An arginine on the target, a KTSC domain-containing protein from the Bacteroidota/Chlorobiota group, forms a salt bridge with the heavy chain of the starting antibody Fv. The surrounding site mixes hydrophobic and polar residues, mostly on helices and loops. All structures and binding effects here are computed, not measured.

Target: MEHYLNKSGNSPITRFLIEDEKVTVWYNDDTSYSYSYPRAGQPIVDKIKELAVLGEGLATFISQQAKFLYDHKIDKPGT

Starting Fv: VH: EVTLKESGPALVKPTQTLTLTCTFSGFSLSISDMDVGWIRQPPGKALEWLANIYRHNDKAYNPSLKNRLTISKDTSKNQVVLTMTNMDPVDTATYYCARLQGGTFLVWGQGTMVTVSS VL: DIQMTQSPSSLSASVGDRVTITCLASEDIDKFVAWYQQKPGKAPKLLIYAASYLESGVPSRFSGSGSGTDYTLTISSLQPEDFATYYCQQYWNILATFGGGTKVEIK

Backbone model:
């Protein structure tokens, strides 16, 4: 699990985890989404990985191109 | 390998509602694990995307048609259903369902021709 | 709303010819382009995704290239079974849009 640099300063994304054929993204409300090659296809997953490492533009890309392509959404109760 | 087949009426009168079904067949998958889109093609013309339904029941619609379209899953029949209201002769087309992967349409049904006339 | 402008709308070619088809996007789509082949009376078939990746089972004479707004499908040596209509499709966003198509006919 790695820290998202958030170069813009206004992204809701806080952390990510890159795996061979999958990427998981965490938001500031502790919600997480996973994206994998079988579900979203390799080009979209690889772009998410690229932007996660870059630390810029990831939330915009997800909302425009990958909005519904997640494998799993994990909601955590707020405390 | 999953195969898809469209079914619905061949003729529809103007103002009527069109209901199309996309039926899945193939090894070991249910529609609850599938992302499915609908695309139409008027005779001799280009492809036009209509709507998608995703495995988490999220939906996307062509903005120019969204007031006329409803897409849903019927898991008891292993089907995706598209409803299009207020049909007009310009809606005469072949209607396809297709399995999505990412943003591309990987596997297509054979299509069903729908003619809208009085 | 991303528009895809495809050219030419039709072309005539002989078996063995090199064929090039172009798609212009109304904005930068970062190689999120698919190409489809459609034979008369049949459903489209995916050939290429992500601008340049061949779908499984597609012959190697098909290739794709491009970046930004400009994308190209190339058939290096046209075969009899390649006479069809070809469509590009953007998937830079979930509101898929297709090009107008290019009909490849026998000369």
């Amino acid at each position: 699990m790695e820290h998202y640099l958030n170069k813009s300063g206004n992204s809701p994304i806080t952390r990510f985890l890159i795996e061979d054929e999958k990427v998981t993204v965490w938001y500031n409300d502790d919600t997480s989404y996973s994206y994998s090659y079988p579900r979203a296809g390799q080009p979209i997953v690889d772009k998410i990985k690229e932007l996660a490492v870059l630390g810029e533009g990831l939330a915009t890309f997800i909302s425009q191109q990958a909005k519904f392509l997640y494998d799993h959404k994990i909601d955590k109760p707020g405390t | 390998e999953v195969t898809l087949k469209e079914s619905g009426p061949a003729l529809v009168k103007p103002t009527q509602t069109l209901t199309l079904t996309c039926t899945f067949s193939g090894f070991s998958l249910s529609i609850s694990d599938m992302d499915v889109g609908w695309i139409r093609q008027p005779p001799g013309k280009a492809l036009e995307w209509l709507a998608n339904i995703y495995r988490h029941n999220d939906k996307a619609y062509n903005p120019s048609l969204k007031n006329r379209l409803t897409i849903s899953k019927d898991t008891s029949k292993n089907q995706v259903v598209l409803t299009m209201t207020n049909m007009d002769p310009v809606d005469t087309a072949t209607y396809y369902c297709a399995r999505l992967q990412g943003g591309t349409f990987l596997v297509w049904g054979q299509g069903t021709m729908v003619t809208v006339s009085s | 709303d991303i528009q895809m402008t495809q050219s030419p709308s039709s072309l005539s070619a002989s078996v063995g010819d090199r064929v090039t088809i172009t798609c212009l996007a109304s904005e930068d789509i970062d190689k999120f382009v698919a190409w489809y082949q459609q034979k008369p009376g049949k459903a489209p078939k995916l050939l290429i995704y992500a601008a340049s990746y061949l779908e499984s089972g597609v012959p190697s004479r098909f290739s794709g290239s491009g970046s930004g707004t400009d994308y190209t499908l190339t058939i290096s040596s046209l075969q009899p079974e390649d006479f069809a209509t070809y469509y590009c499709q953007q998937y830079w966003n979930i509101l898929a849009t297709f090009g107008g198509g290019t009909k490849v006919e026998i000369k």

Numbering is sequential along each chain. Binder residues are marked heavy or light, and unmarked residues belong to the target. Each mutant is built on the current lead, initially the starting Fv.

The first mutant is heavy Gly103Leu, at a CDR-H3 position with no steady target contact. Benchmarked against the current lead, it ranks higher for predicted binding and is kept. The leucine packs against Ile44, Gln65 and Leu69, probably filling a largely hydrophobic space that glycine leaves empty. This apparently outweighs a lost hydrogen bond from heavy Gln101 to the Pro38 backbone.

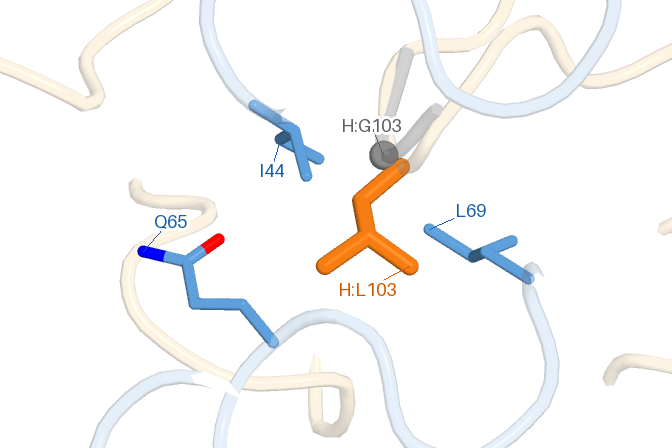
Heavy Gly103Leu beside Ile44, Gln65 and Leu69, with the old residue gray, the new one orange and the target blue. The close-ups each come from a single predicted structure, whose polar contacts are dashed; the text goes by what most predictions agree on, which may be fewer bonds.

Heavy Arg55 lies against the like-charged Arg39, heavy Met34 has no steady contact, and light Asn93 grazes Gln64 and Gln65. Swap in heavy Met34Ile, heavy Arg55Met and light Asn93Thr and the Fv ends up a stronger predicted binder, so all three stay. Methionine still touches Arg39, and the other two add no contacts. Relief of charge repulsion is plausible, though no swap is isolated.

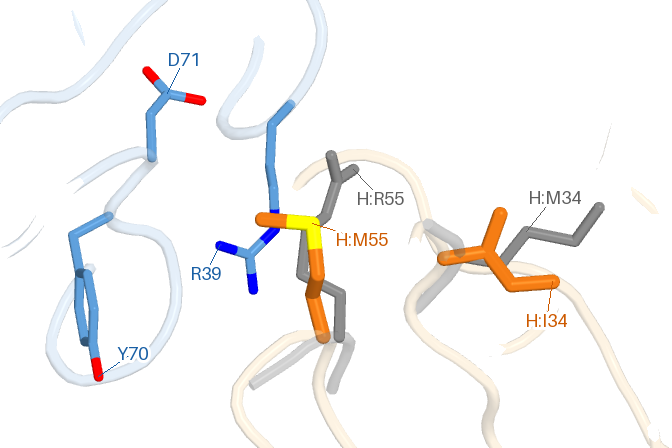
Heavy Arg55Met and Met34Ile, with target Arg39, Tyr70 and Asp71.

Heavy Met55Arg, heavy Leu103Gly and light Thr93Asn revert the methionine on Arg39, the leucine on Ile44, Gln65 and Leu69, and a marginal threonine. What this does to modelled binding is weaken it, and the current lead stands. The like charges meet again and the leucine's packing vanishes, suggesting that heavy Ile34 alone cannot sustain the gains.

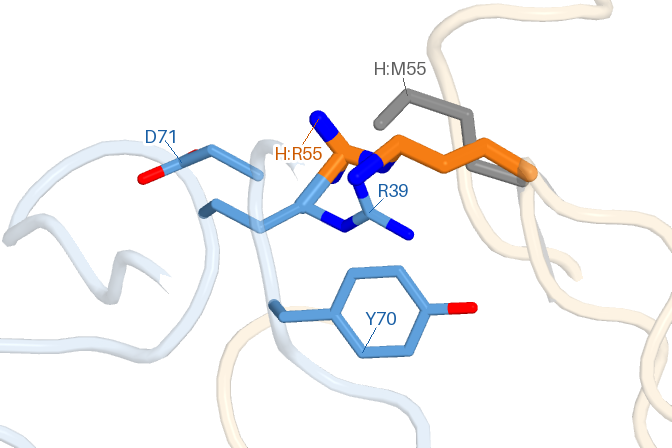
Heavy Met55Arg near Arg39, Tyr70 and Asp71.

Light Phe32Asp replaces a CDR-L1 ring that touches Pro43, Ile44, Lys47, Phe61 and Gln65. As for this mutant, it is predicted to bind far worse and is dropped. No reliable pose emerges, but a small charged group is probably a poor cover for this largely nonpolar patch.

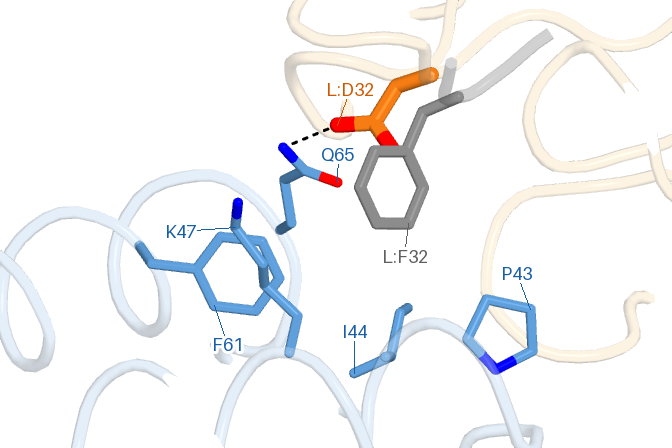
Light Phe32Asp with Pro43, Ile44, Lys47, Phe61 and Gln65.

Heavy Ser28Gly changes a noncontacting residue, while light Trp92Thr removes a CDR-L3 tryptophan that rests on Phe61 and hydrogen-bonds through its backbone to Gln65. I'd call the pair neutral for predicted binding, and it is not adopted. Threonine only brushes Gln64 and Gln65, so the large ring seems dispensable.

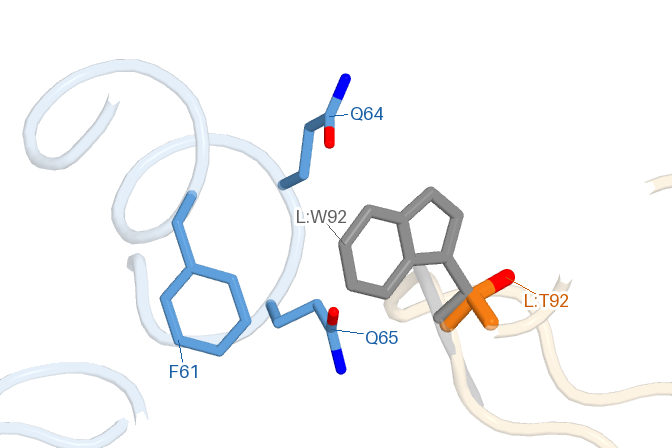
Light Trp92Thr near Phe61, Gln64 and Gln65.

Heavy Ala60Val enlarges a CDR-H2 residue that has no lasting contact. Benchmarked against the current lead, it ranks about equally for computed binding and is set aside. Valine reaches Phe68, and heavy His56 gains a hydrogen bond to Arg39, yet these additions bring no clear benefit.

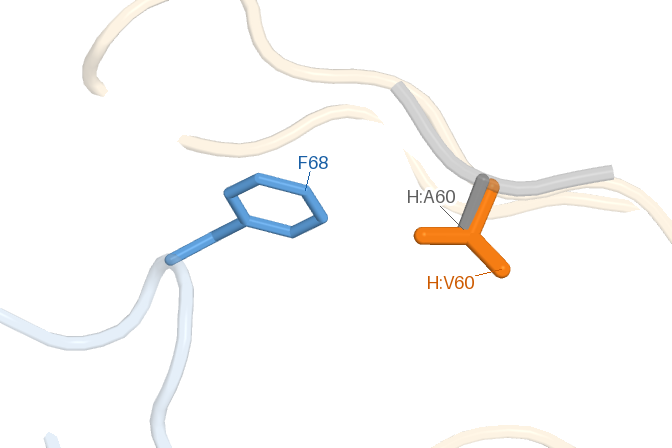
Heavy Ala60Val beside Phe68.

Light Tyr53 makes no steady contact, whereas light Ile94 touches Gln64, Gln65 and Phe68 and shares a backbone hydrogen bond with Gln64. Swap in light Tyr53Arg and light Ile94Leu and the Fv is expected to bind much like the current lead, which stays. Arginine skims Gln42, Pro43 and Asp46. Leucine keeps the backbone bond and leans on Lys67 and Phe68, perhaps an even trade.

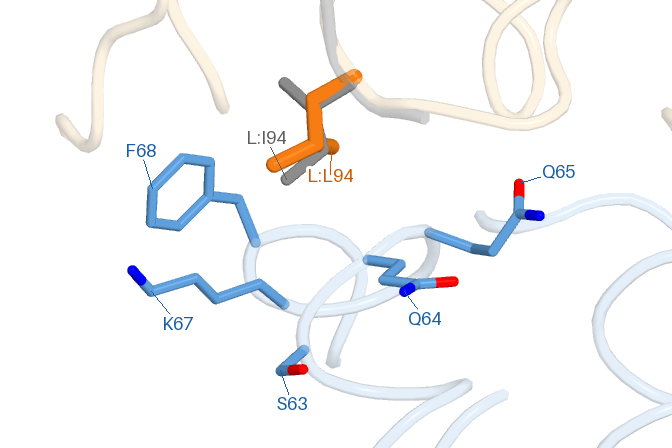
Light Ile94Leu with Gln64, Gln65, Lys67 and Phe68.

Heavy Asp35Thr, heavy Leu103Arg and light Thr93Leu alter the salt-bridge partner of Arg39, the leucine against Ile44, Gln65 and Leu69, and a peripheral threonine. What they do to predicted binding is weaken it sharply, and none is kept. The pose is uncertain. Losing the salt bridge and placing a charge among hydrophobic residues are both plausible causes.

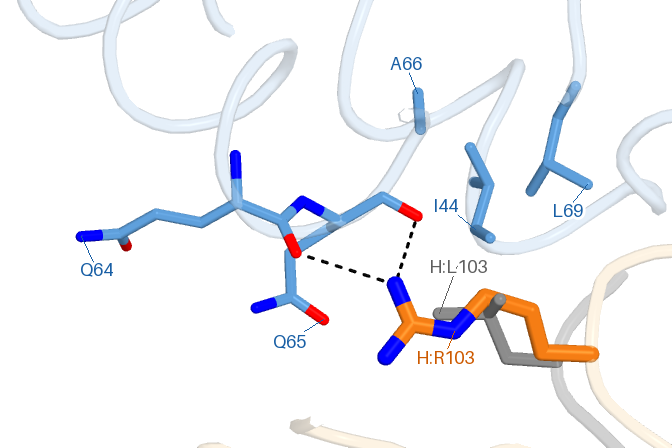
Heavy Leu103Arg with Ile44, Gln65, Ala66 and Leu69.

Heavy Tyr54Phe changes the ring on Phe68 and Leu69, heavy Leu103Ile the side chain on Ile44, Gln65 and Leu69, and light Phe32Tyr the ring on the patch around Ile44 and Phe61. As for this trio, the Fv ends up binding far worse in the model, so it is discarded. No trustworthy pose explains why, but even an altered hydroxyl or branch point may upset a close fit.

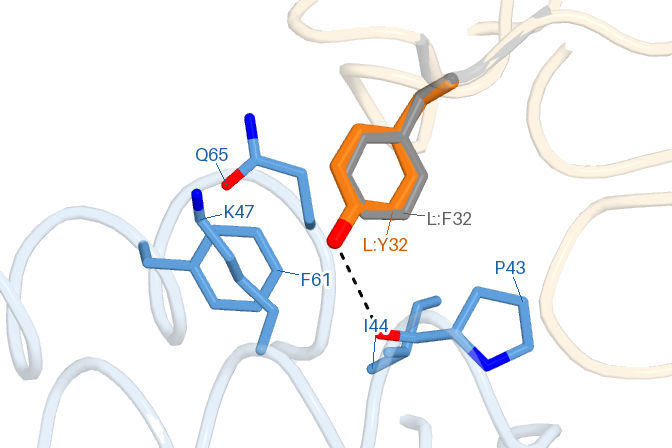
Light Phe32Tyr with Pro43, Ile44, Lys47, Phe61 and Gln65.

Heavy Asp58Tyr and light Trp92Phe replace residues resting on Phe68 and Phe61, respectively. I'd call this mutant a predicted loser for binding, leaving the current lead in place. Tyrosine keeps Phe68 and adds packing and a hydrogen bond to Tyr70, while phenylalanine trades Phe61 for Gln64. These contacts do not readily explain the decline.

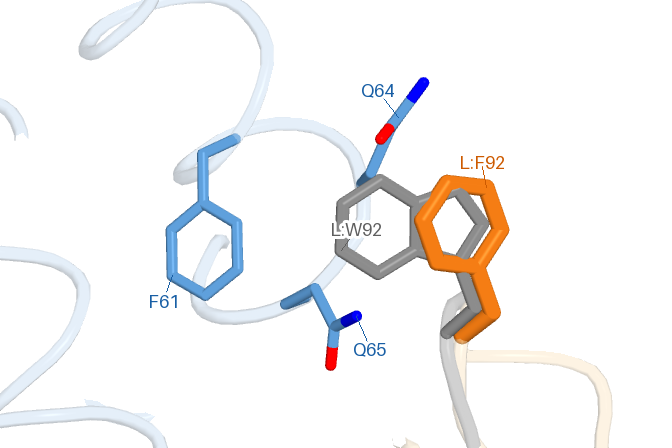
Light Trp92Phe near Phe61, Gln64 and Gln65.

Heavy Gly102Phe, light Trp92Leu and light Thr93Phe replace a glycine bonded backbone to backbone with Arg39, the ring on Phe61, and a threonine grazing Gln64 and Gln65. Against the current lead, the mutant ranks lower for predicted binding and is dropped. Heavy Phe102 covers Arg39, Ala40 and Gly41 but loses the backbone bond. Light Phe93 gains hydrogen bonds to Gln64 and Gln65, yet heavy Tyr54 leaves Leu69 and light Phe32 leaves Pro43, suggesting that added bulk shifts the fit.

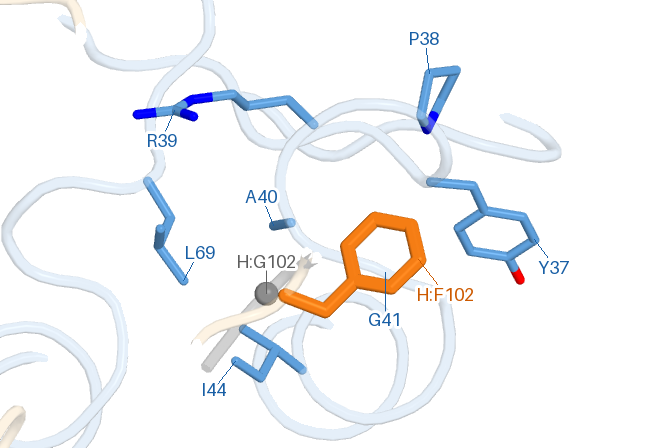
Heavy Gly102Phe with Pro38, Arg39, Ala40 and Gly41.

Light Trp92 sits on Phe61, and light Ile94 on Gln64, Gln65 and Phe68. Swap in light Trp92Thr and light Ile94Leu and the Fv ends up a stronger binder by prediction, becoming the current lead. Threonine hardly reaches the target, while leucine meets Lys67 and Phe68 and retains the Gln64 backbone bond. Each appeared earlier in a neutral mutant, so they may help CDR-L3 settle only in combination.

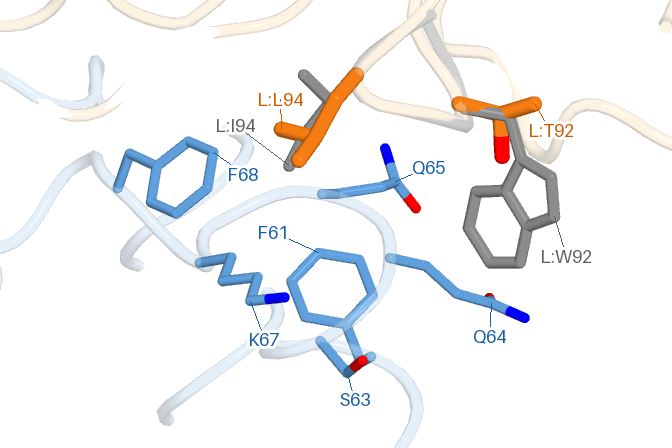
Light Trp92Thr and Ile94Leu, with target Phe61, Gln64, Gln65, Lys67 and Phe68.

Heavy Met55Ala shortens a side chain now touching Arg39 and Asp71, while light Thr92Trp and light Leu94Ile revert the residues near Gln65 and Phe68. Their effect on computed binding is to weaken it, and none is retained. Tryptophan regains Phe61, but alanine scarcely reaches Arg39, and light Phe32 and light Tyr91 lose their Gln65 contacts. Either chain could be responsible.

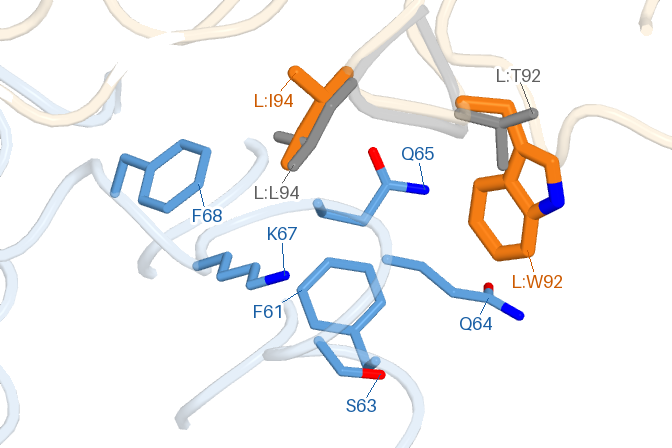
Light Leu94Ile and Thr92Trp, with target Phe61, Gln64, Gln65, Lys67 and Phe68.

Heavy Met55Ala and light Thr92Trp again change the methionine on Arg39 and Asp71 and the threonine skimming Gln64 and Gln65, this time leaving light Leu94. As for this pair, predicted binding ends up worse, and the current lead holds. Tryptophan touches Phe61 and Gln65, while alanine gives up most of the methionine's contact. Light Leu94 apparently cannot offset the two swaps.

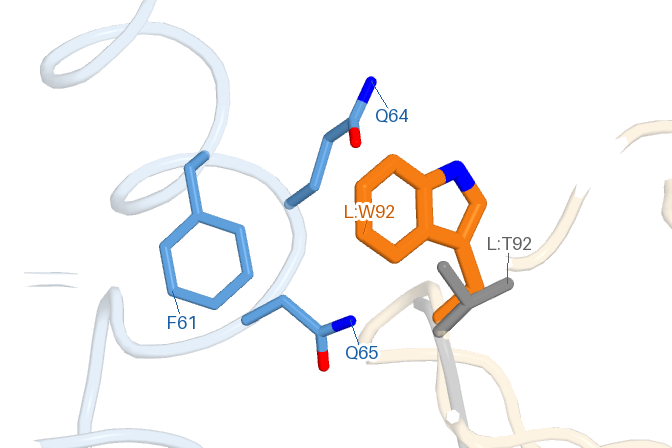
Light Thr92Trp near Phe61, Gln64 and Gln65.

Heavy Lys59Leu alters a residue just brushing Phe68, and heavy Leu103Tyr replaces the leucine on Ile44, Gln65 and Leu69. I'd call the mutant a loser for modelled binding by a wide margin, and it is rejected. Heavy Leu59 remains marginal. Tyrosine hydrogen-bonds to the Gln65 backbone but loses Ile44, so its ring probably fits this space poorly.

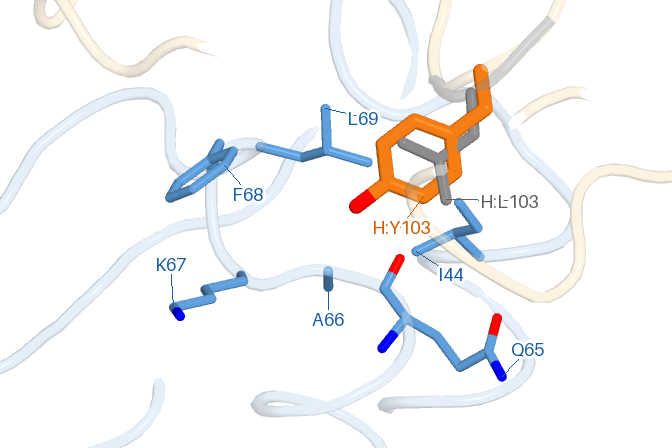
Heavy Leu103Tyr with Ile44, Gln65, Phe68 and Leu69.

Heavy Met55Ser, heavy Leu103Phe and light Thr93Asn change the contact with Arg39 and Asp71, the same leucine, and the threonine near Gln64. Benchmarked against the current lead, the mutant ranks far lower for predicted binding and is dropped. Serine hydrogen-bonds to Arg39 and asparagine's backbone to Gln64, but phenylalanine holds only Leu69. Light Asp30 loses its Lys47 salt bridge and light Phe32 leaves Pro43 and Ile44, as if the new ring displaced that helix.

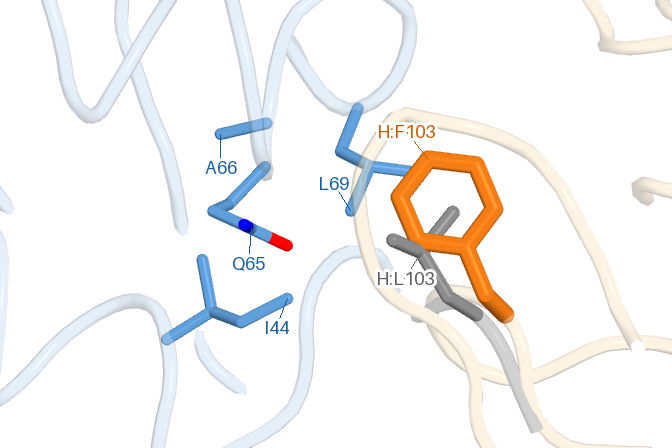
Heavy Leu103Phe with Ile44, Gln65, Ala66 and Leu69.

Heavy Met55 touches Arg39 and Asp71, heavy Asp58 touches Phe68, and heavy Gln101 hydrogen-bonds to the Pro38 backbone. Swap in heavy Met55Asp, Asp58Gly and Gln101Phe and the Fv ends up a far weaker predicted binder, so none carries forward. Without a dependable pose, repulsion from Asp71, lost packing and the missing glutamine amide are only possible explanations.

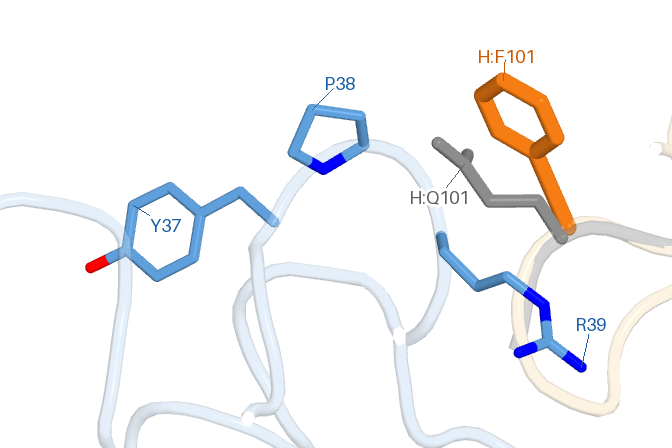
Heavy Gln101Phe laid onto the earlier design's pose, with Tyr37, Pro38 and Arg39.

Heavy Ile31Val, heavy Ala60Val and light Glu55Gln all change residues without steady target contacts. What they do to predicted binding is strengthen it, and all are kept. Only heavy Val60 reaches the target, at Phe68. Since that swap was neutral alone on an earlier lead, this contact does not fully explain the gain.

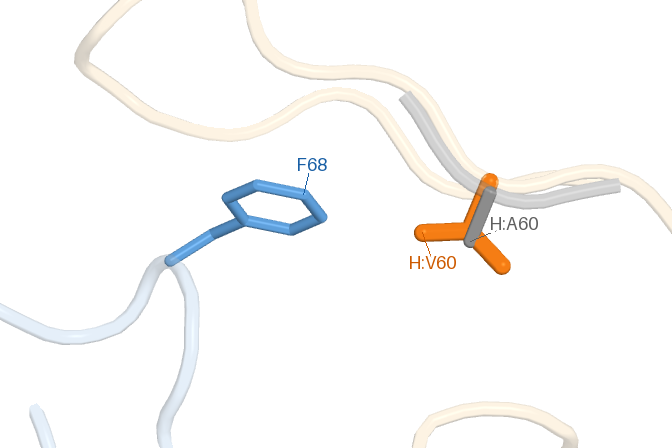
Heavy Ala60Val next to Phe68.

That mutant is the best overall, with a confidently modelled interface and far better predicted binding than the start.

Final Fv: VH: EVTLKESGPALVKPTQTLTLTCTFSGFSLSVSDIDVGWIRQPPGKALEWLANIYMHNDKVYNPSLKNRLTISKDTSKNQVVLTMTNMDPVDTATYYCARLQGLTFLVWGQGTMVTVSS VL: DIQMTQSPSSLSASVGDRVTITCLASEDIDKFVAWYQQKPGKAPKLLIYAASYLQSGVPSRFSGSGSGTDYTLTISSLQPEDFATYYCQQYTTLLATFGGGTKVEIK

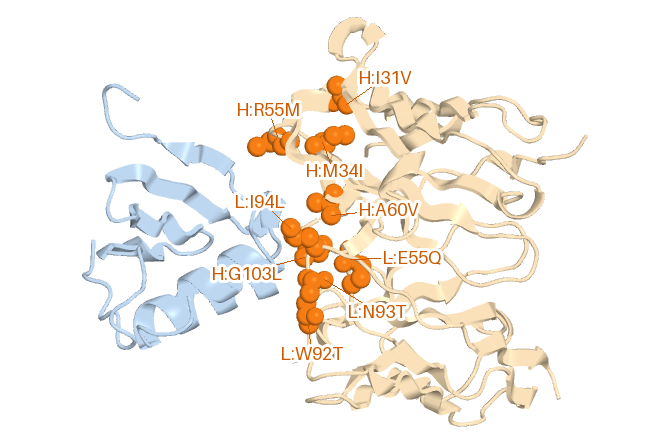
The final complex, with the target pale blue, the binder pale orange and side chains that differ from the start as orange spheres.

The predictions favor closely fitted hydrophobic side chains around Ile44: leucine at heavy 103, reaching Gln65 and Leu69, and phenylalanine at light 32, spanning Pro43, Lys47 and Phe61. Around Arg39, they favor an acid at heavy 35 with a long, neutral methionine at heavy 55, while heavy Gln101 and Gly102 hydrogen-bond to the nearby target backbone. Heavy Tyr54, Asp58 and Val60 join light Leu94 around Phe68, and that leucine does best alongside a small threonine at light 92. Polar contacts from light Asp30 to Lys47, and from heavy His56 to the Tyr70 and Asp71 backbone, complete the site, though neither position was varied.

The predictions most directly disfavor aspartate at light 32 and glycine at heavy 103. Combined swaps also argue, less cleanly, against aromatic, charged or beta-branched residues at heavy 103, charged or short ones at heavy 55, bulky rings at heavy 101 and 102, and giving up the salt bridge to Arg39.